# Nanobody mutations at an interface with the chaperone NapD

## The starting design

The starting design is a 113-residue nanobody (VHH) that sits across a helix and the adjacent strands of its target, the chaperone NapD from Rhodospirillales.

Target: MLEGKQSIISRSRRAFIRGRTPHVASLLVQAWPDGIVATEAALNAIPGVESHGAAGPGKLIVTIDVDDDTGLVEAVSRIEAAKGVITVSLVYHQMDEGDAS

Starting nanobody: EVQLVESGGGVVQPGGSLRLSCVASRIDVSKNIMAWYRQTPGNQRDWLATIFRLGLELYADSVKGRFTVSRDNAKNTVYLQMNSLRPEDTALYYCRDLTNDYWGQGTLVTVSS

In silico complex, binder last:
């Protein structure tokens, strides 16, 4: 939901901000079930990271949506370091290198 | 001090394979986030692959299905297995310790018929 007013010119200028490599990824995170609620809350606190709830006992589907390679690496690093996380597996990863060839 | 030494580069024909090695000193590759990059003349270094502490591997779209990152903890070494090589893979390849922000000096890969 949009907050406040935005001009059409602002949206057009955002289309010219290129040179970053955006990443979208989905991960399967396995974590100890006893602390899963706290673990999920910790994951949701990571910039660009959202947990979409349990995919089974001790399993979370987590998405990452970040603007560059550094952000992706930092997000995954913080997911791995979160208390209770046992494994992290890739479900899906897409990157957009900006200008289409 | 930390040193990362890449090796295994060379000249290979299109469709060929190479395995690059990155031998680390003064760090433990099993506890660090390790990555591969490459650079062509006049361009910035492009990220290719990362292997994380818990073993997750992430790849750039340009190399998915062709390149595989791995490590051998006993040898304190990170590998990049490069298959189905193409002329556009010609570059200087770098190993990077992302945990401590150290770079190797690079190993040259030339893919040419």
């Amino acid at each position: 939901m949009l907050e406040g007013k935005q001009s059409i010119i602002s949206r057009s200028r955002r289309a010219f901000i290129r040179g970053r490599t955006p990443h979208v990824a989905s991960l399967l995170v396995q974590a100890w079930p006893d602390g899963i609620v706290a673990t999920e809350a910790a994951l949701n606190a990571i910039p660009g990271v959202e947990s979409h709830g349990a995919a089974g006992p001790g399993k979370l589907i987590v998405t990452i949506d970040v603007d560059d390679d550094t952000g992706l690496v930092e997000a995954v690093s913080r997911i791995e370091a979160a208390k209770g996380v046992i494994t992290v597996s890739l479900v899906y990863h897409q990157m957009d290198e900006g200008d289409a060839s | 001090e930390v040193q990362l030494v890449e090796s295994g580069g060379g000249v290979v024909q299109p469709g060929g394979s190479l395995r690059l090695s990155c031998v680390a000193s003064r760090i433990d590759v099993s506890k660090n986030i390790m990555a591969w990059y490459r650079q062509t003349p006049g361009n910035q270094r492009d990220w290719l692959a990362t292997i994380f502490r818990l073993g997750l591997e992430l790849y750039a779209d340009s190399v998915k299905g062709r390149f595989t990152v791995s490590r051998d903890n006993a040898k304190n070494t990170v590998y990049l297995q490069m298959n189905s090589l193409r002329p556009e893979d010609t570059a200087l390849y770098y190993c990077r310790d992302l945990t401590n922000d150290y770079w190797g000096q690079g190993t040259l890969v030339t893919v040419s018929s």

Numbering is sequential along each chain and follows no antibody scheme. All structures and changes in binding described here are predictions, and none is a measurement.

The nanobody's Ile33 (CDR1), Phe52 (CDR2) and Leu98 (CDR3) rest on the target helix that carries Val73, Val76, Ser77 and Glu80. CDR2 continues through Leu56 and Leu58 onto the strand around target Leu90, while framework residues Trp47, Ala60, Asp61 and Lys64 gather near target His93 and Met95. Each design mutates the current lead, initially this sequence, and is compared with it.

## The three CDRs along the target helix

Phe52Tyr, in CDR2, is computed to be strongly unfavorable. In the lead, the phenyl ring lies against target Val73, Val76 and Glu80, but with tyrosine the nanobody cannot be placed reliably. The added hydroxyl may lack room or a hydrogen-bonding partner in this largely nonpolar spot.

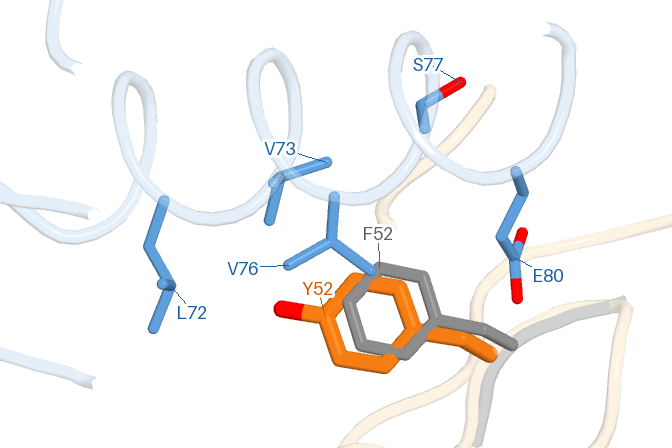
Phe52Tyr near target Val73, Val76 and Glu80, with the old side chain in gray, the new one in orange and target residues in blue. Each close-up shows one of several predicted models, with close polar atoms joined by dashes; the description keeps to bonds found in a majority of the models.

Combining Thr50Leu and Leu56Tyr, both in CDR2, is predicted to be very damaging. Thr50 only grazes target Val73, whereas Leu56 lies on target Val76, Ser89 and Leu90. The design yields no dependable binding geometry. Both replacements are bulkier and could crowd the interface, but their effects cannot be separated.

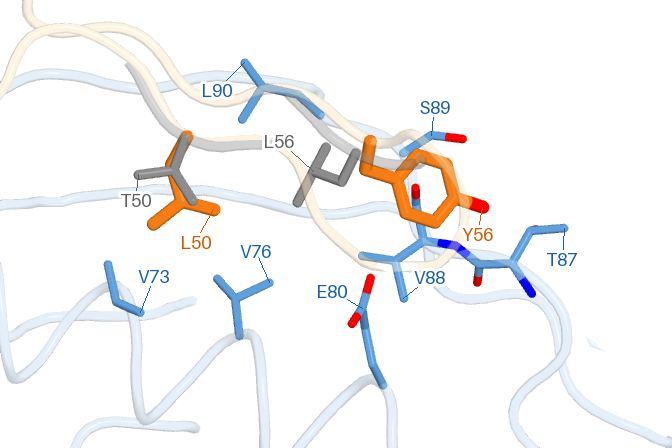
Thr50Leu and Leu56Tyr, overlaid on the earlier design's pose, near target Val73, Val76, Ser89 and Leu90.

With Ile33Pro in CDR1, the modelled interface improves. Isoleucine leans on target Ser77, which proline scarcely reaches, so local packing does not explain the gain. Elsewhere, the nanobody's Arg53 side chain acquires a hydrogen bond to the backbone of target Glu80. Proline may restrain CDR1 in a way that helps CDR2 settle. This design becomes the current lead.

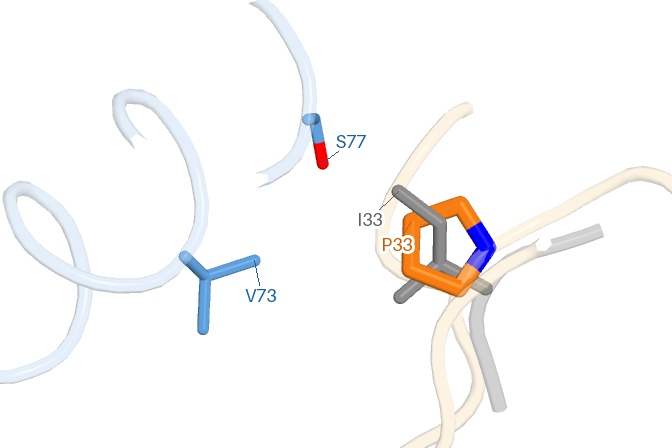
Ile33Pro beside target Val73 and Ser77.

The Leu98Trp design, mutated in CDR3, is expected to be a much stronger binder. Leucine meets only target Val73, while tryptophan spreads across Thr70, Val73 and Glu74 of the helix and hydrogen-bonds to Glu74. The indole offers a broad nonpolar face and an NH donor, which plausibly suits a valine flanked by polar residues. Trp98 joins Pro33 in the current lead.

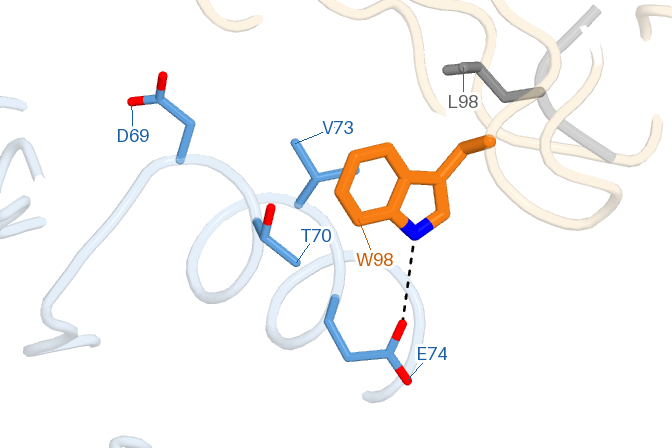
Leu98Trp beside target Thr70, Val73 and Glu74.

Phe52Gln together with Arg53Asn, in CDR2, is far inferior by the score. The pair replaces the ring that covers target Val73 and Val76 and the arginine that hydrogen-bonds to target Glu80, and the position of the nanobody becomes uncertain. Small amides probably supply neither the nonpolar surface nor the reach, although either mutation could dominate.

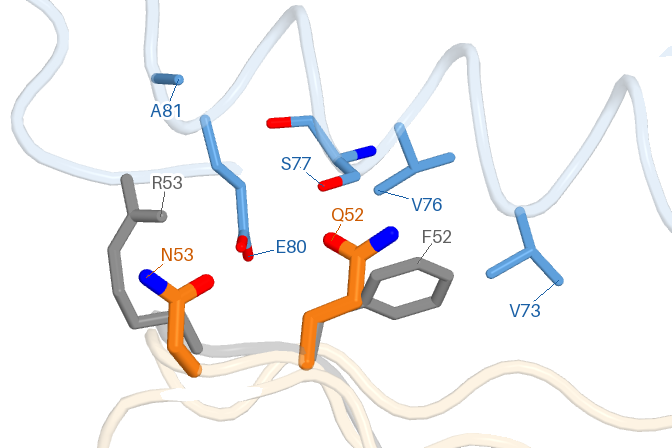
Phe52Gln and Arg53Asn, overlaid on the earlier design's pose, near target Val73, Val76 and Glu80.

## The CDR2 turn around target Glu80

Arg53Tyr in CDR2 with Arg96Val in CDR3 is computed to be highly unfavorable. Tyr53 keeps the main-chain hydrogen bond to target Glu80 and packs against that residue, but the bond from the arginine side chain to the Glu80 backbone is gone. Position 96 has no persistent target contact before or after. The cost could come from that lost bond, from removing positive charge opposite an acidic helix, or from an internal role of Arg96.

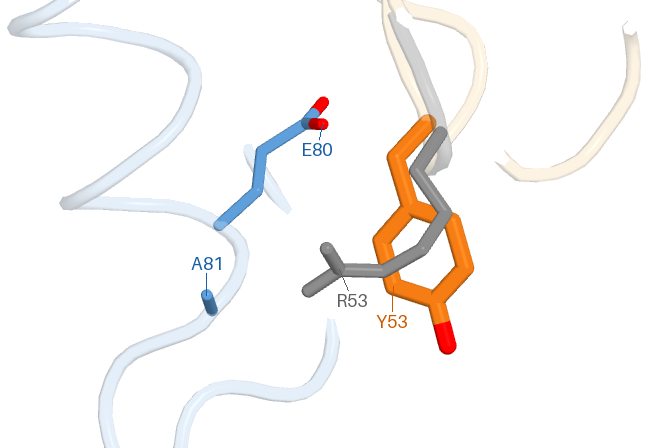
Arg53Tyr beside target Glu80 and Ala81.

The modelled interface deteriorates sharply with Leu54Ile and Gly55Pro. In the lead, Leu54 hydrogen-bonds through its main chain to target Glu80 and packs against target Glu80 and Thr87, while Gly55 just brushes Glu80. No trustworthy arrangement emerges for the mutant. Proline could distort a turn that relies on glycine's flexibility, but this design does not isolate its effect.

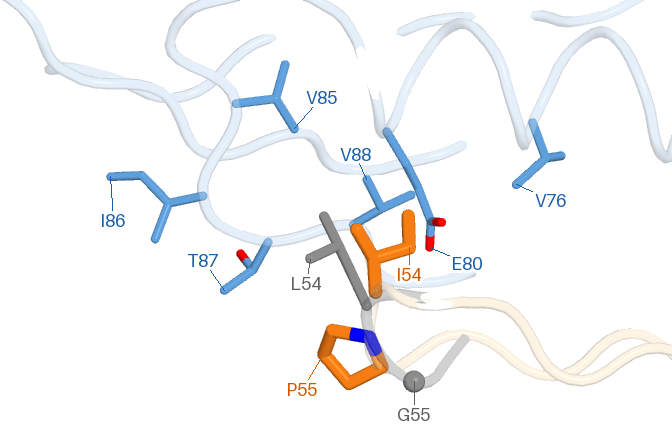
Leu54Ile and Gly55Pro, overlaid on the earlier design's pose, near target Glu80 and Thr87.

The Leu56Pro design is expected to be a weaker binder. Leucine lies on Ser89 and Leu90 of the target strand, and the shorter proline meets Val88 instead. The nanobody's Leu58 picks up a contact with target His93, apparently too little to compensate. Position 56 seems to benefit from an aliphatic side chain that reaches Leu90.

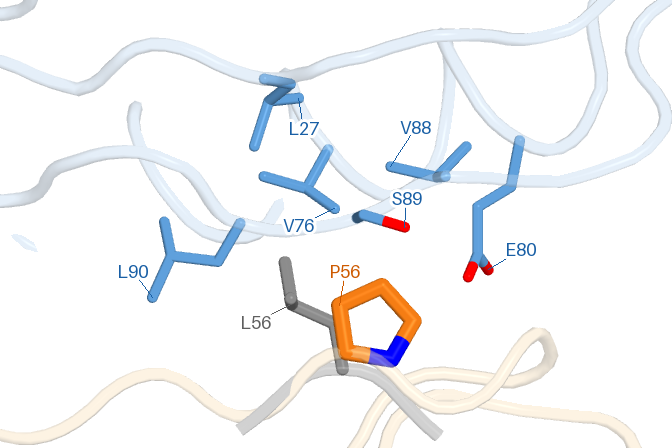
Leu56Pro beside target Val88, Ser89 and Leu90.

On its own, Leu54Ile is predicted to be severely damaging. The contacts do not account for this: isoleucine keeps the main-chain bond to target Glu80 and the packing on Glu80 and Thr87, and adds target Val88, while the nanobody's Phe52 gains target Ser77. Branching close to the backbone may strain the turn. The earlier double mutant's loss therefore need not be due to Gly55Pro.

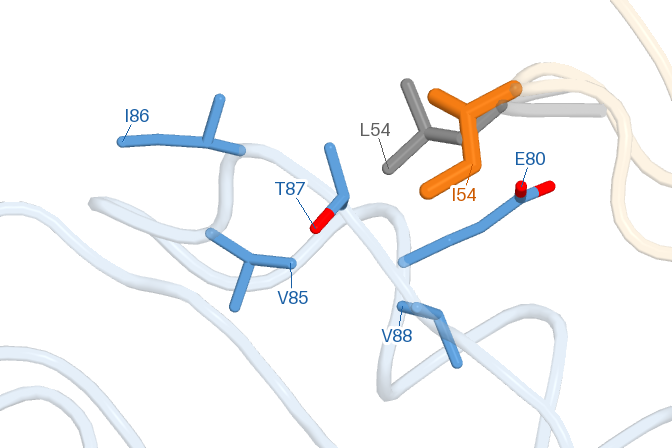
Leu54Ile beside target Glu80, Thr87 and Val88.

Leu54Asn is much inferior by the score. Asparagine still touches target Glu80 but loses both the main-chain hydrogen bond to it and the packing on target Thr87. Although close to leucine in size, the polar amide may be unable to hold the turn against the target strand.

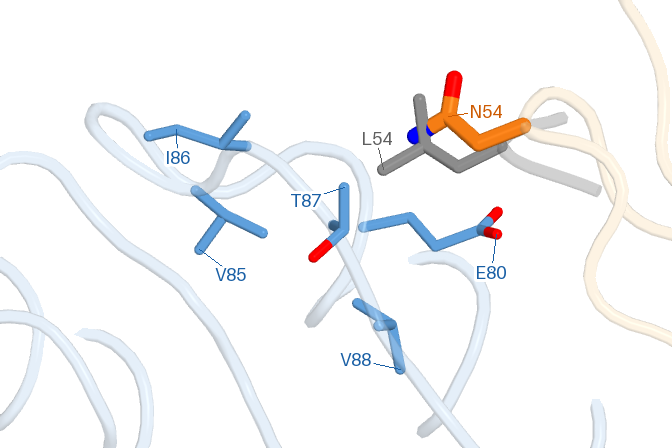
Leu54Asn beside target Glu80 and Thr87.

Leu54Phe is computed to be unfavorable, though less so than isoleucine or asparagine. The main-chain bond to target Glu80 and the packing on Glu80 and Thr87 persist, and the ring also reaches target Ile86, so the contacts again leave the loss unexplained. Taken together, the replacements suggest that leucine's particular shape matters as well as its nonpolar character. The current lead keeps Leu54.

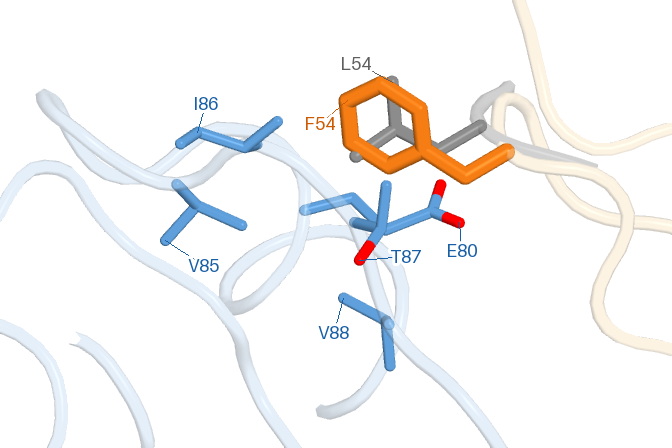
Leu54Phe beside target Glu80, Ile86 and Thr87.

## The CDR2 strand and the surrounding contacts

With Leu58Glu in CDR2, the modelled interface deteriorates markedly. Leucine bridges Leu72 on the target helix and Leu90 on the target strand. Glutamate keeps Leu72 but leaves Leu90, packing on and hydrogen-bonding to target His93. The nanobody shifts, its Trp47 losing target His23 and Leu72 and its Ala60 losing target Met95. The new hydrogen bond probably cannot offset placing a charge beside these leucines.

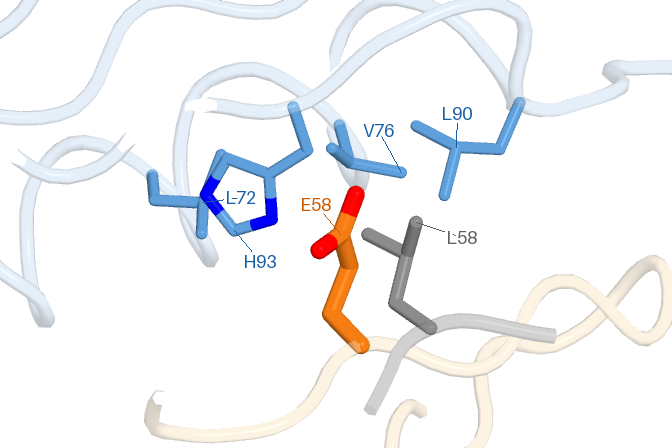
Leu58Glu beside target Leu72, Leu90 and His93.

The CDR2 pair Leu58Ile and Tyr59His is predicted to be advantageous. Isoleucine preserves the packing on target Leu72 and Leu90 and extends it to His93. Tyr59 hardly touches target His93 in the lead, whereas His59 forms a main-chain hydrogen bond to it, as Tyr59 does in the starting design. The nanobody's Pro33 also gains target Val73, and its Lys64 packs on His93. A closer fit around His93 may explain the gain, which neither mutation can claim alone. Both enter the current lead, alongside Pro33 and Trp98.

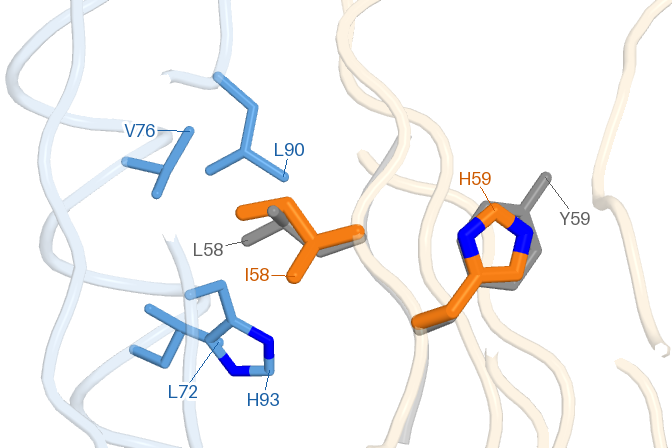
Leu58Ile and Tyr59His beside target Leu72, Leu90 and His93.

The Ile58His design is expected to be a far weaker binder. Isoleucine sits among target Leu72, Leu90 and His93, and with histidine in its place the complex is too uncertain to assign contacts. As with glutamate, a polar side chain appears ill suited to the leucine patch.

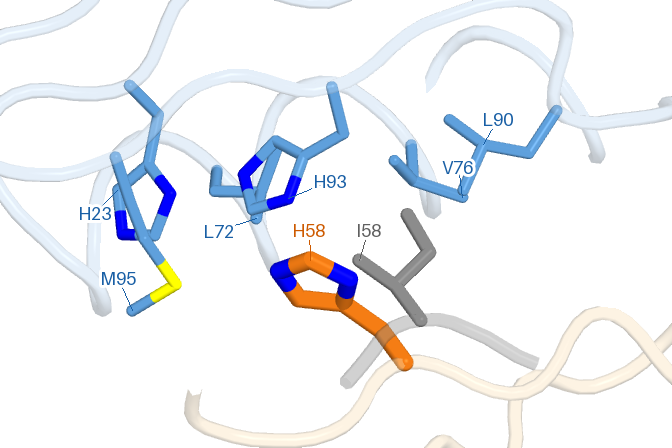
Ile58His beside target Leu72, Leu90 and His93.

Phe52Pro is computed to be very unfavorable. The ring that spans target Val73, Val76 and Glu80 is removed, and no well-defined binding mode remains. Proline is much smaller and could also bend the CDR2 backbone. With the tyrosine result, this suggests a site that needs filling but has little tolerance for an added polar group.

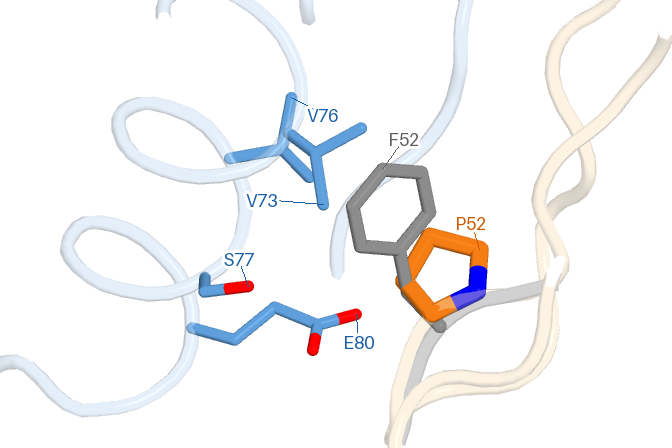
Phe52Pro, overlaid on the earlier design's pose, near target Val73, Val76 and Glu80.

Phe52Tyr combined with Ile58Ala is predicted to be heavily damaging. The mutations alter the side chains covering target Val73 and Val76 and target Leu72 and Leu90, and the nanobody's placement is unresolved. Alanine is probably too short to bridge the leucines, but Phe52Tyr alone is already costly in the starting design, so alanine's share is unknown.

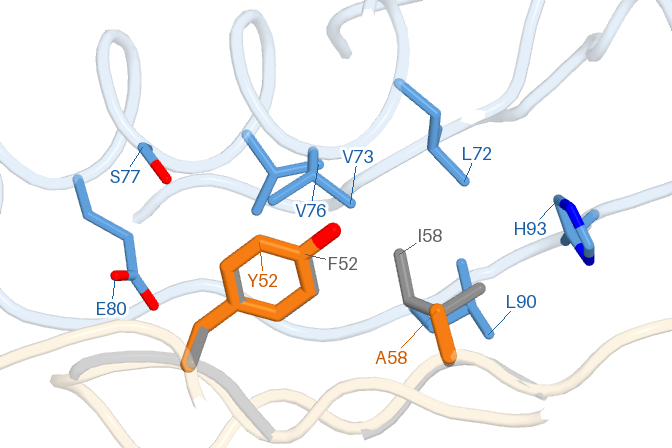
Phe52Tyr and Ile58Ala, overlaid on the earlier design's pose, near target Leu72, Val73, Val76 and Leu90.

Reverting to the starting residues through Ile58Leu and Trp98Leu gives a design that is greatly inferior by the score. Leu58 retains target Leu72 and Leu90 but not His93, and Leu98 covers only target Val73, giving up Thr70 and Glu74. The nanobody also loses the packing of Trp47 on Leu72 and of Thr50 on Val73, and a hydrogen bond from Lys64 to His93. The large effect of Leu98Trp alone suggests that losing tryptophan contributes, although position 58 may as well.

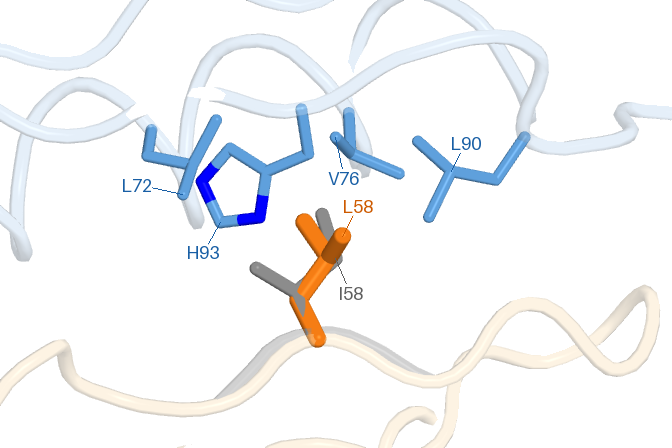
Ile58Leu, with the earlier nanobody overlaid on the new pose, near target Leu72, Leu90 and His93.

The design carrying Ile58Arg and His59Met is expected to be a much weaker binder. In the lead, these positions supply packing on target Leu72, Leu90 and His93 and a main-chain bond to His93. The mutant cannot be positioned with any certainty. A charged arginine against the leucines is a likely cause, in line with glutamate and histidine, but methionine is not tested separately.

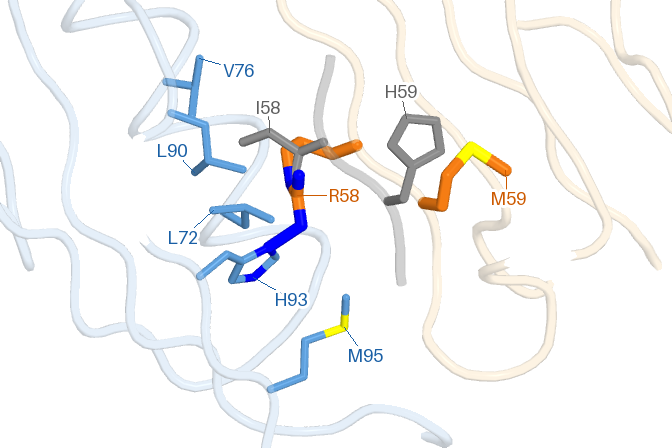
Ile58Arg and His59Met beside target Leu72, Leu90 and His93.

## The resulting interface

The best design overall carries Ile33Pro, Leu58Ile, Tyr59His and Leu98Trp. It is expected to be a much stronger binder than the starting nanobody, and its interface is modelled with confidence.

Final nanobody: EVQLVESGGGVVQPGGSLRLSCVASRIDVSKNPMAWYRQTPGNQRDWLATIFRLGLEIHADSVKGRFTVSRDNAKNTVYLQMNSLRPEDTALYYCRDWTNDYWGQGTLVTVSS

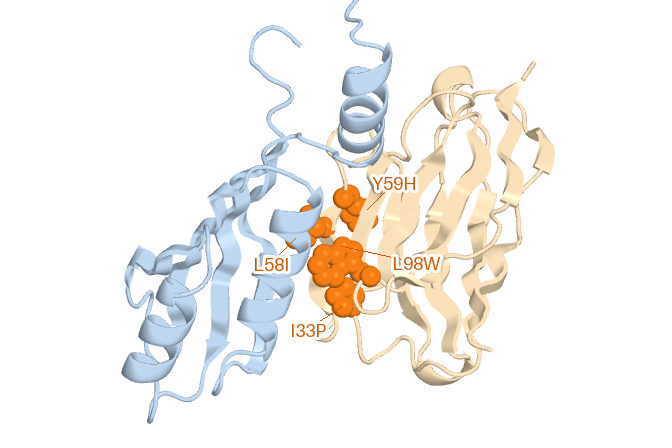
The whole final complex, with the target in pale blue, the nanobody in pale orange and the side chains that differ from the start as orange spheres.

On the target helix, the predictions favor phenylalanine at nanobody position 52 over Val73 and Val76, and tryptophan at 98 across Thr70, Val73 and Glu74. Proline is preferred to isoleucine at 33, perhaps for its effect on loop shape. Around target Glu80, they favor keeping Arg53 and Leu54, whose main chains hydrogen-bond to it.

Toward the target strands, they favor leucine at 56 and a branched aliphatic residue at 58 between Leu72 and Leu90, with the Ile58 and His59 pair ranking best. Framework residues Trp47, Ala60, Asp61 and Lys64 complete the contact around target His93 and Met95, but their preferences are untested.

The predictions argue against polar or charged side chains at 58, proline at 52 or 56, and asparagine or phenylalanine at 54. Even changes as conservative as Phe52Tyr and Leu54Ile carry a large computed cost, so this surface appears to need closely matched side-chain shapes as well as nonpolar cover.